# Side-chain recognition between a nanobody and a DUF1844 protein

The target was a bacterial DUF1844 domain-containing protein, possibly one domain of a longer chain. Its site combined a largely nonpolar helical surface with loops bearing prolines and charged side chains.

Target sequence: MSKKGDGFTMEEEGKQKLSTREAMPKIDFSSFILSLYSSGLVQLGKVEEPSTGKKSVNLDLAQHSIDMIAMLEEKTCGNLTSDEENLLKTLLSELRLAYVEARA

Starting nanobody (VHH): EVQLVESGGGVVQPGGSLRLSCAASGFTFDDLSMSWVRQAPGKGPEWVSSIFVRLGYTLYADSVKGRFTISRDNSKNTLYLQMNSLRPEDTALYYCARDLWGWFTIYIIYSSQGTLVTVSS

Folding the sequences together gives this model.
Amino acid sequence: MSKKGDGFTMEEEGKQKLSTREAMPKIDFSSFILSLYSSGLVQLGKVEEPSTGKKSVNLDLAQHSIDMIAMLEEKTCGNLTSDEENLLKTLLSELRLAYVEARA
Amino acid sequence: EVQLVESGGGVVQPGGSLRLSCAASGFTFDDLSMSWVRQAPGKGPEWVSSIFVRLGYTLYADSVKGRFTISRDNSKNTLYLQMNSLRPEDTALYYCARDLWGWFTIYIIYSSQGTLVTVSS
């Protein structure tokens, strides 16, 4: 059932209700790489896995997510807007830092 | 325990403005993305805006771009949605959420109960 006060559903009859929902943001390059970044955070134990509700660290999968974003940086070189390029570099740097922290 | 408590809804005429607030506790404010989602009567939920706090990056649905602004105050652990130039079609229950972006969708991990915004003349 619910473990934390107000994540999904049940009920906690306290004061806040859980609400489960999905929403569909606009599809563009920035949204795509933000999705990859979010997957990396889950794999580094920063965020609970949605299907289990638990945090865990899988360094091999996290490295894979980092490598995918790094591959995208190479493949898109010279083809990104300034906003897209700055975002990509920032989230790659953040994931690499989080990777090092997860190994400690 | 994560808590999200929103406020600032009400009735406003078309062209008016409202500012919604969402006070968060029980997590580090910059660990995840946070979003505003709205649900109009008889409709499904609609993503409005997101902020990736650690990245300093914001996104908006096309329907609100240029009129709404998402922002945060880390010292108060509070998320805001400034809504300007409101239209009747913005009438909805608005709630804030701590979420996770997956492939082409947003998973809501925690959400507030919602505050009603009514835009009518």

Residues are numbered sequentially along each chain, without an antibody numbering scheme. All structures and outcomes were computed, and none was measured experimentally.

In the starting model, binder F52, Y57, L59 and W101 gathered around target L34, while binder R54 and D62 formed salt bridges with target E94 and K26. Each variant placed substitutions in the current lead, the best nanobody up to that point, beginning with the starting design.

## 1. L55F and I109H

For the L55F/I109H variant, predicted affinity held steady. Binder L55 had rested against target Y37 and L91, and phenylalanine also reached L34 and L87 in a shifted pose. Binder Y57, however, lost target L87, so the packing may simply have been redistributed. Neither side chain at binder position 109 made a lasting contact. The lead was unchanged.

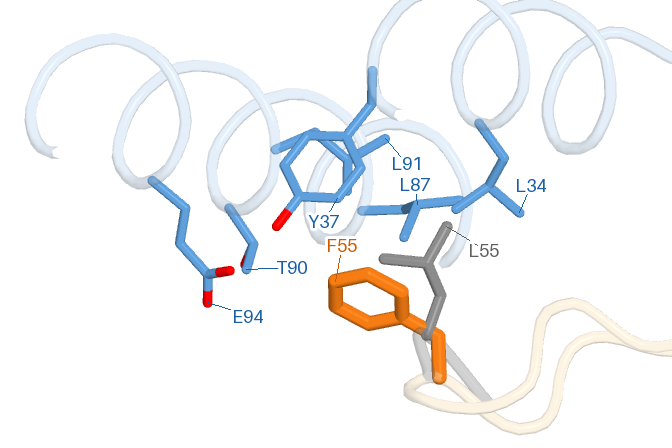
L55F near target Y37, L87 and L91, with the old side chain gray, the new one orange and target residues blue. Each close-up shows one of several predicted models, with close polar atoms joined by dashes; the text follows the consensus of the predictions, so the two can differ.

## 2. Y57R

Y57R brought a predicted decline from the current lead. The tyrosine had hydrogen-bonded to target S30 and D83 and lain against L34 and L87. The variant could not be placed reliably and was dropped. A flexible, charged arginine probably made a poor replacement for a ring that served both polar and nonpolar neighbors.

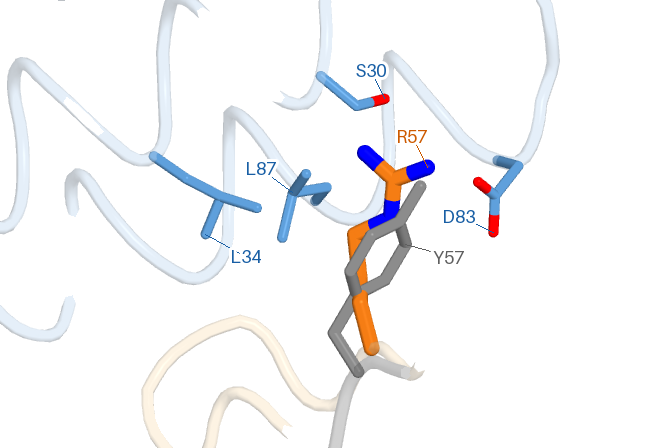
Y57R laid onto the earlier pose, beside target S30, L34, D83 and L87.

## 3. L55R and I108Q

The computed effect of L55R with I108Q was unfavorable for binding. Binder L55 had contacted target Y37 and L91, whereas binder I108 only grazed target S19. No dependable pose emerged, and neither substitution was kept. Placing charge on the nonpolar patch at position 55 was a plausible cause, though it was not tested alone.

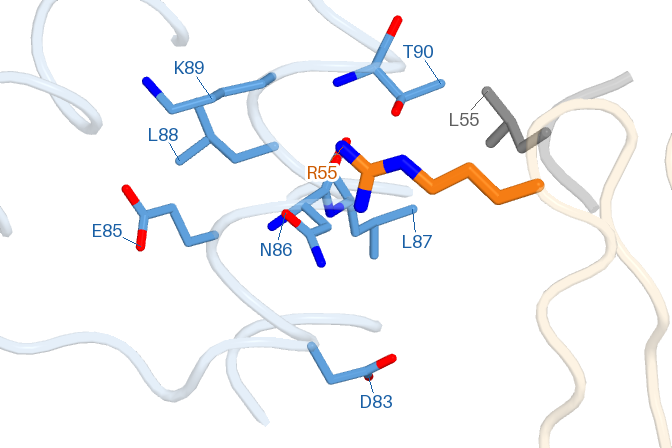
L55R laid onto the earlier pose, near target D83, N86, L87 and T90.

## 4. D31Q and Y57R

The D31Q/Y57R pair was predicted to underperform the current lead and was discarded. Binder D31 had no consistent partner, while replacing Y57 again removed the side chain that bonded to target S30 and D83. The pose was uncertain, as with Y57R alone, so D31Q offered no evident rescue.

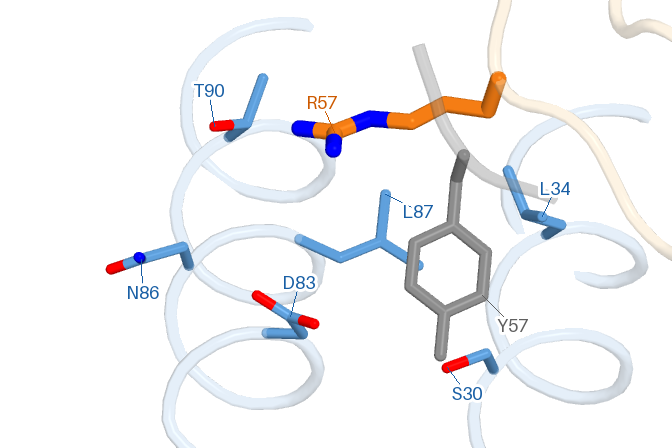
Y57R with target S30, L34, D83 and L87.

## 5. I108W

With I108W, modelled affinity stayed about level, and the lead stood. The isoleucine had brushed target S19, but the larger tryptophan found no stable partner. The pose moved and binder L100 lost target V47, with little apparent consequence.

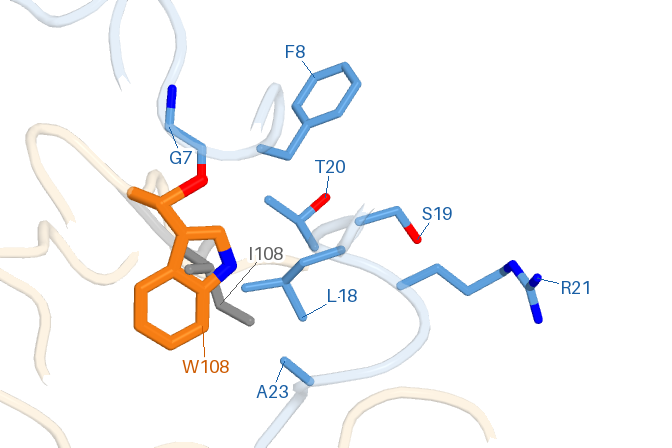
I108W near target L18, S19, T20 and R21.

## 6. W103I and F104G

W103I with F104G gave a predicted improvement, and this variant became the current lead. As the pose shifted, binder position 103 exchanged target L36 for F32, while position 104 remained at the edge of target M24. Removing two bulky rings may have let the loop settle more comfortably, but the contributions could not be separated.

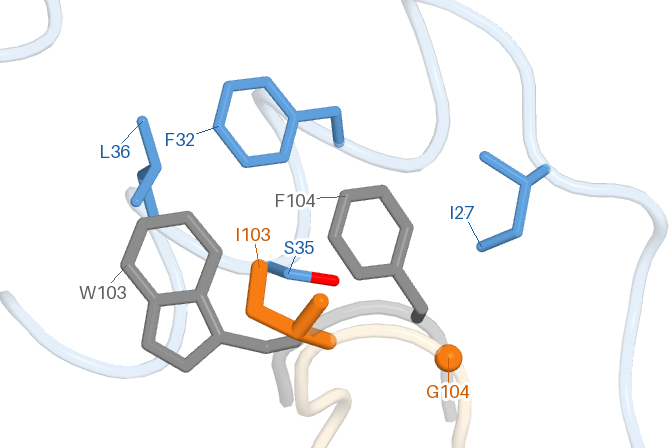
W103I and F104G beside target I27, F32, S35 and L36.

## 7. L59R and I103Y

Together, L59R and I103Y were computed to be unfavorable and were not retained. Binder R59 traded leucine's packing against target L34 for a salt bridge with D28 and a hydrogen bond to S31. Binder Y103 only skimmed target F32 and S35, where isoleucine had fitted against F32. In the altered pose, the new polar bonds apparently did not repay the lost nonpolar contact.

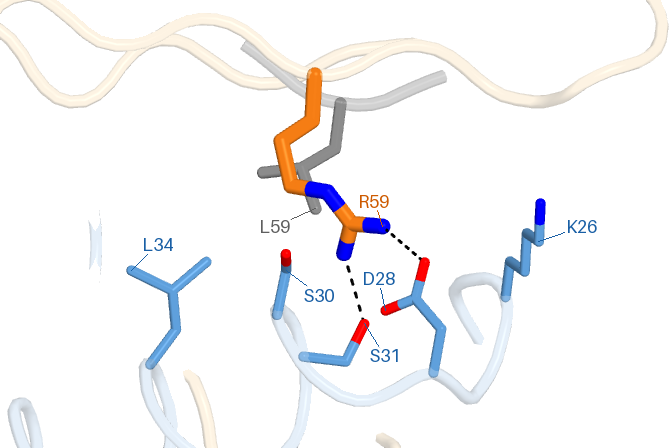
L59R among target K26, D28, S30, S31 and L34.

## 8. L32R

L32R was predicted to underperform the current lead by a wide margin and was rejected. The leucine had lain against target V47. A long, charged side chain may have been hard to accommodate there, although the variant yielded no trustworthy pose to confirm this.

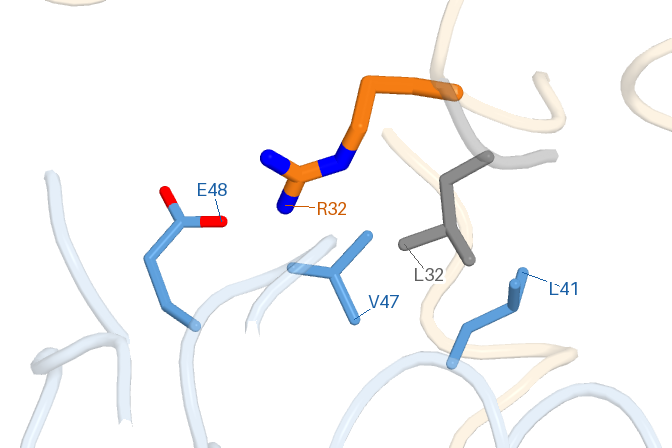
L32R laid onto the earlier pose, near target L41, V47 and E48.

## 9. W101N and I109W

For the W101N/I109W variant, predicted affinity fell sharply, leaving the lead in place. Binder W101 had spanned target P25, S31 and L34, whereas asparagine scarcely reached S35 and S39. Binder position 109 grazed target K15 before and after.

The shifted pose added contacts through binder W47 and R54, but separated binder L59 from target L34 and binder I106 from target P25. Loss of the broad indole ring at position 101 was the likelier cause, though no variant isolated it.

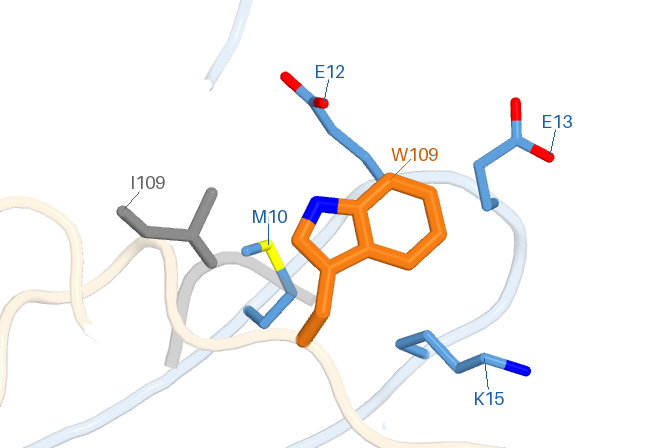
I109W near target M10, E12, E13 and K15, with the old binder laid onto the new pose.

## 10. F29L and L100T

F29L with L100T produced a computed gain over the current lead, and both were carried forward. Binder position 29 had no persistent target contact in either form. Binder T100 kept target P50 but gave up leucine's contacts with S38 and V42.

In the new pose, binder I106 formed a backbone-to-backbone hydrogen bond with target A23 and binder Y107 met target E22, while binder W47 lost target M24. The benefit may have come from this reseating.

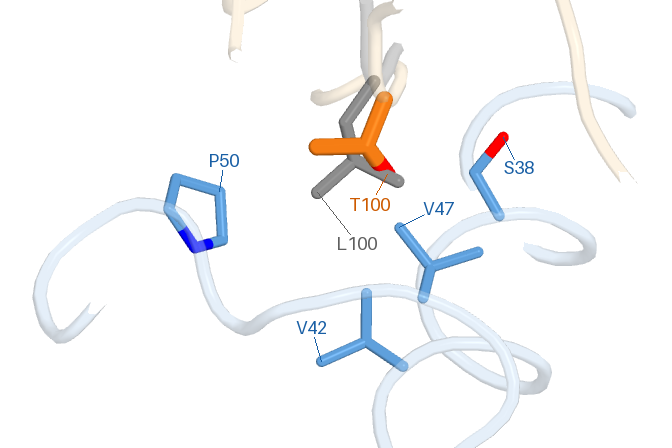
L100T beside target S38, V42, V47 and P50.

## 11. L55I and Y107R

The modelled effect of L55I with Y107R was unfavorable, so the lead remained. Binder I55 retained target T90 and E94 but lost Y37 and L91, and binder R107 retained target P50 but lost E22. Isoleucine branches closer to the backbone than leucine, which may have spoiled the fit despite similar hydrophobicity. Either substitution could have contributed.

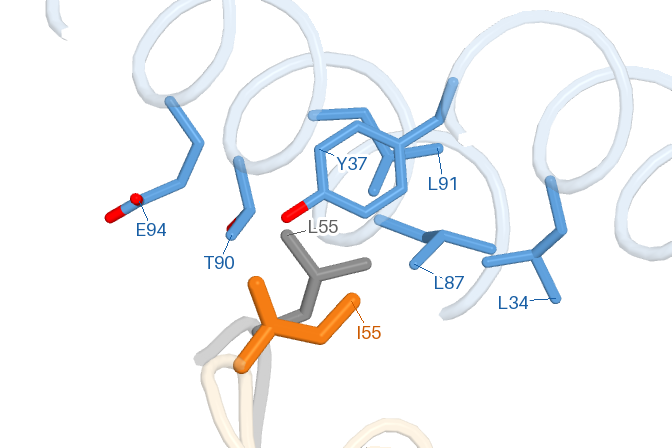
L55I among target Y37, T90, L91 and E94.

## 12. L32G

L32G was predicted to outperform the current lead and replaced it. By then the leucine only brushed target K46 and V47, and glycine lay just within reach of L41 and V47. The pose shifted, bringing binder R98, I109 and Y110 against target V47, P50 and E48, respectively.

Binder K65 also moved away from the like-charged target K26, although binder R54 lost its salt bridge and binder Y107 left target E22. Taken with L32R, the result suggested that a minimal residue here let other side chains approach the target loop.

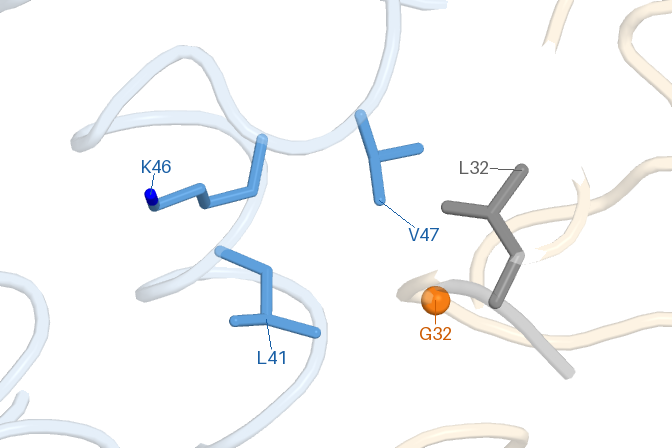
L32G near target L41, K46 and V47.

## 13. Y107F

For Y107F, expected affinity was essentially unchanged, and the tyrosine was kept. Phenylalanine preserved the contact with target P50 and added one with E22. The hydroxyl group therefore appeared dispensable.

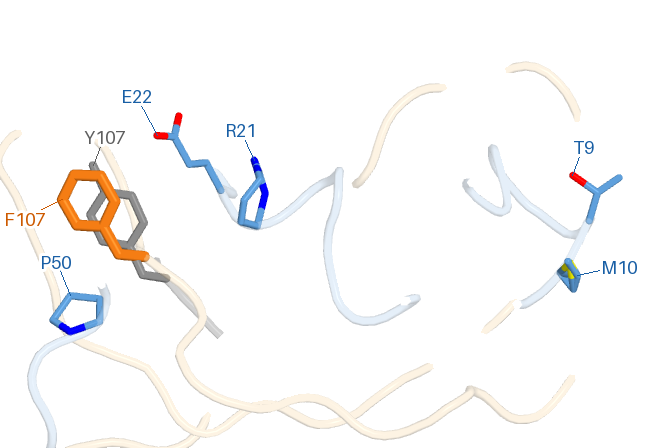
Y107F beside target R21, E22 and P50.

## 14. I103Y and G104W

I103Y with G104W led to a predicted decline from the current lead and was set aside. Binder W104 settled against target I27, which glycine had hardly reached, but binder Y103 lost target F32 and only grazed M24. As in variant 7, tyrosine seemed to suit F32 less well than isoleucine, although a second substitution accompanied it both times.

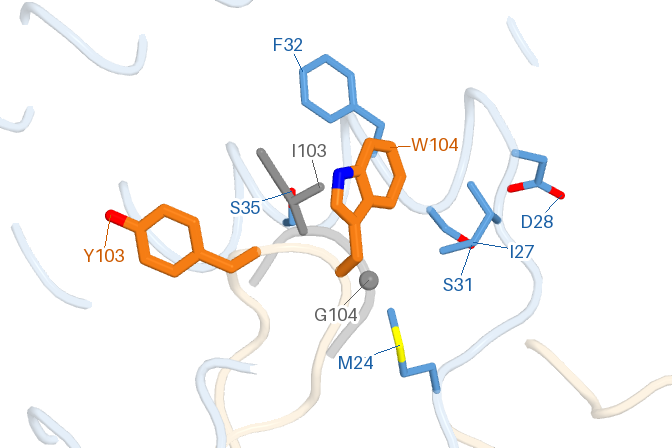
G104W and I103Y near target M24, I27 and F32.

## 15. Y107A and I109P

Y107A with I109P was computed to be strongly unfavorable, and neither was adopted. Binder position 107 left target P50 for faint contacts with T20 and R21, and binder position 109 lost target E48 and P50. The pose changed, restoring the salt bridge of binder R54 but parting binder L55 from target L91 and binder R98 from target V47. Proline's constrained backbone may have distorted the loop, compounding the lost packing.

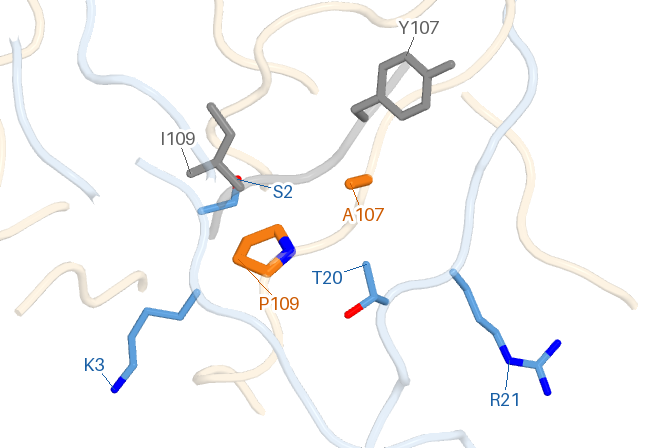
I109P and Y107A near target S2, K3, T20 and R21, with the old binder laid onto the new pose.

## 16. Y107D

Y107D roughly matched the current lead in predicted binding and did not displace it. Aspartate still met target P50, in a shifted pose that brought binder K65 back near target K26. Position 107 apparently did not require an aromatic ring.

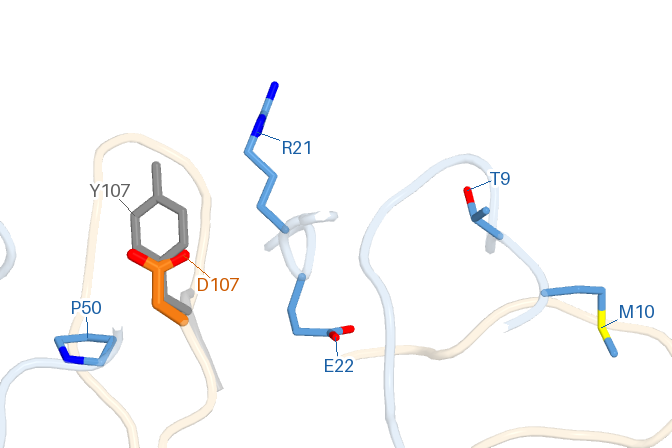
Y107D beside target R21, E22 and P50.

## 17. F52M and Y107L

For the F52M/Y107L variant, predicted affinity declined, and the lead was retained. Binder M52 kept target L34 but lost phenylalanine's contact with Y37, while binder L107 still met target P50. Binder R54, L55 and D62 also lost their respective contacts with target E94, L91 and K26. Since position 107 had tolerated both phenylalanine and aspartate, F52M was the more probable cause.

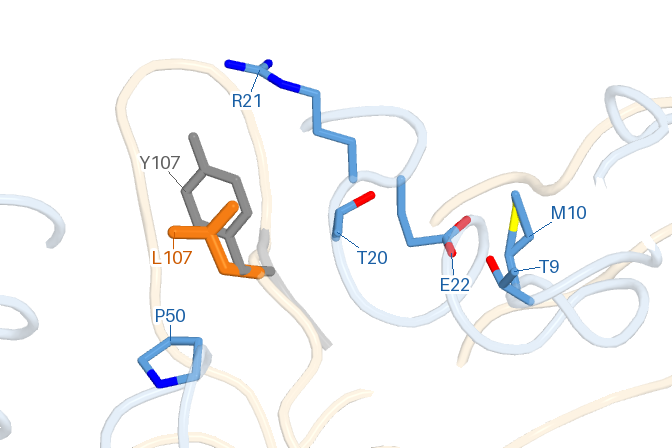
Y107L near target T20, R21, E22 and P50.

## What the target favored in a binder

The best design was variant 12, which carried F29L, L32G, L100T, W103I and F104G. It ranked far above the start in predicted binding, and its interface was modelled with confidence.

Final nanobody: EVQLVESGGGVVQPGGSLRLSCAASGFTLDDGSMSWVRQAPGKGPEWVSSIFVRLGYTLYADSVKGRFTISRDNSKNTLYLQMNSLRPEDTALYYCARDTWGIGTIYIIYSSQGTLVTVSS

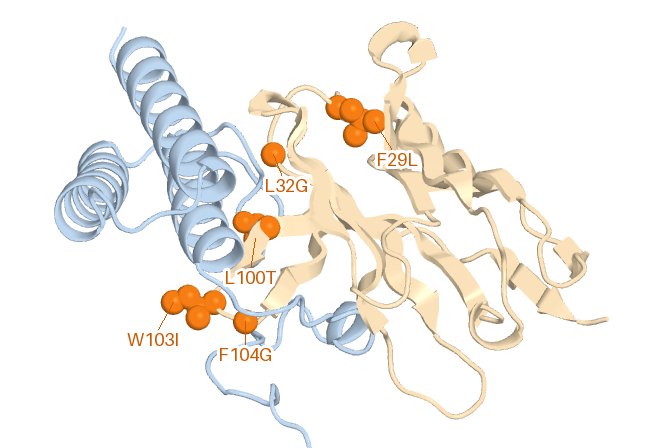
The final complex, with the target pale blue, the binder pale orange and side chains differing from the start as orange spheres.

The predictions favored aromatic and aliphatic cover of the target's helical surface. Binder F52, Y57, L59 and W101 surrounded target L34, and W101 also joined binder W47 and I106 against target P25. Leucine or phenylalanine at binder position 55 suited target Y37 and L91, and isoleucine at 103, paired with glycine at 104, suited target F32.

Along the target loop from V47 to G53, the models preferred glycine at binder position 32 and threonine at 100, the latter tested only alongside F29L. Binder R98, I109 and Y110 lined this loop, while position 107 accepted varied chemistry. Salt bridges joined binder D62 to target K26 and binder R98 to target E48.

The predictions argued most directly against arginine at binder positions 32 and 57. With the lesser certainty of paired substitutions, they also disfavored arginine at 55 or 59, isoleucine at 55, tyrosine at 103, proline at 109, and removal of the rings at 52 or 101.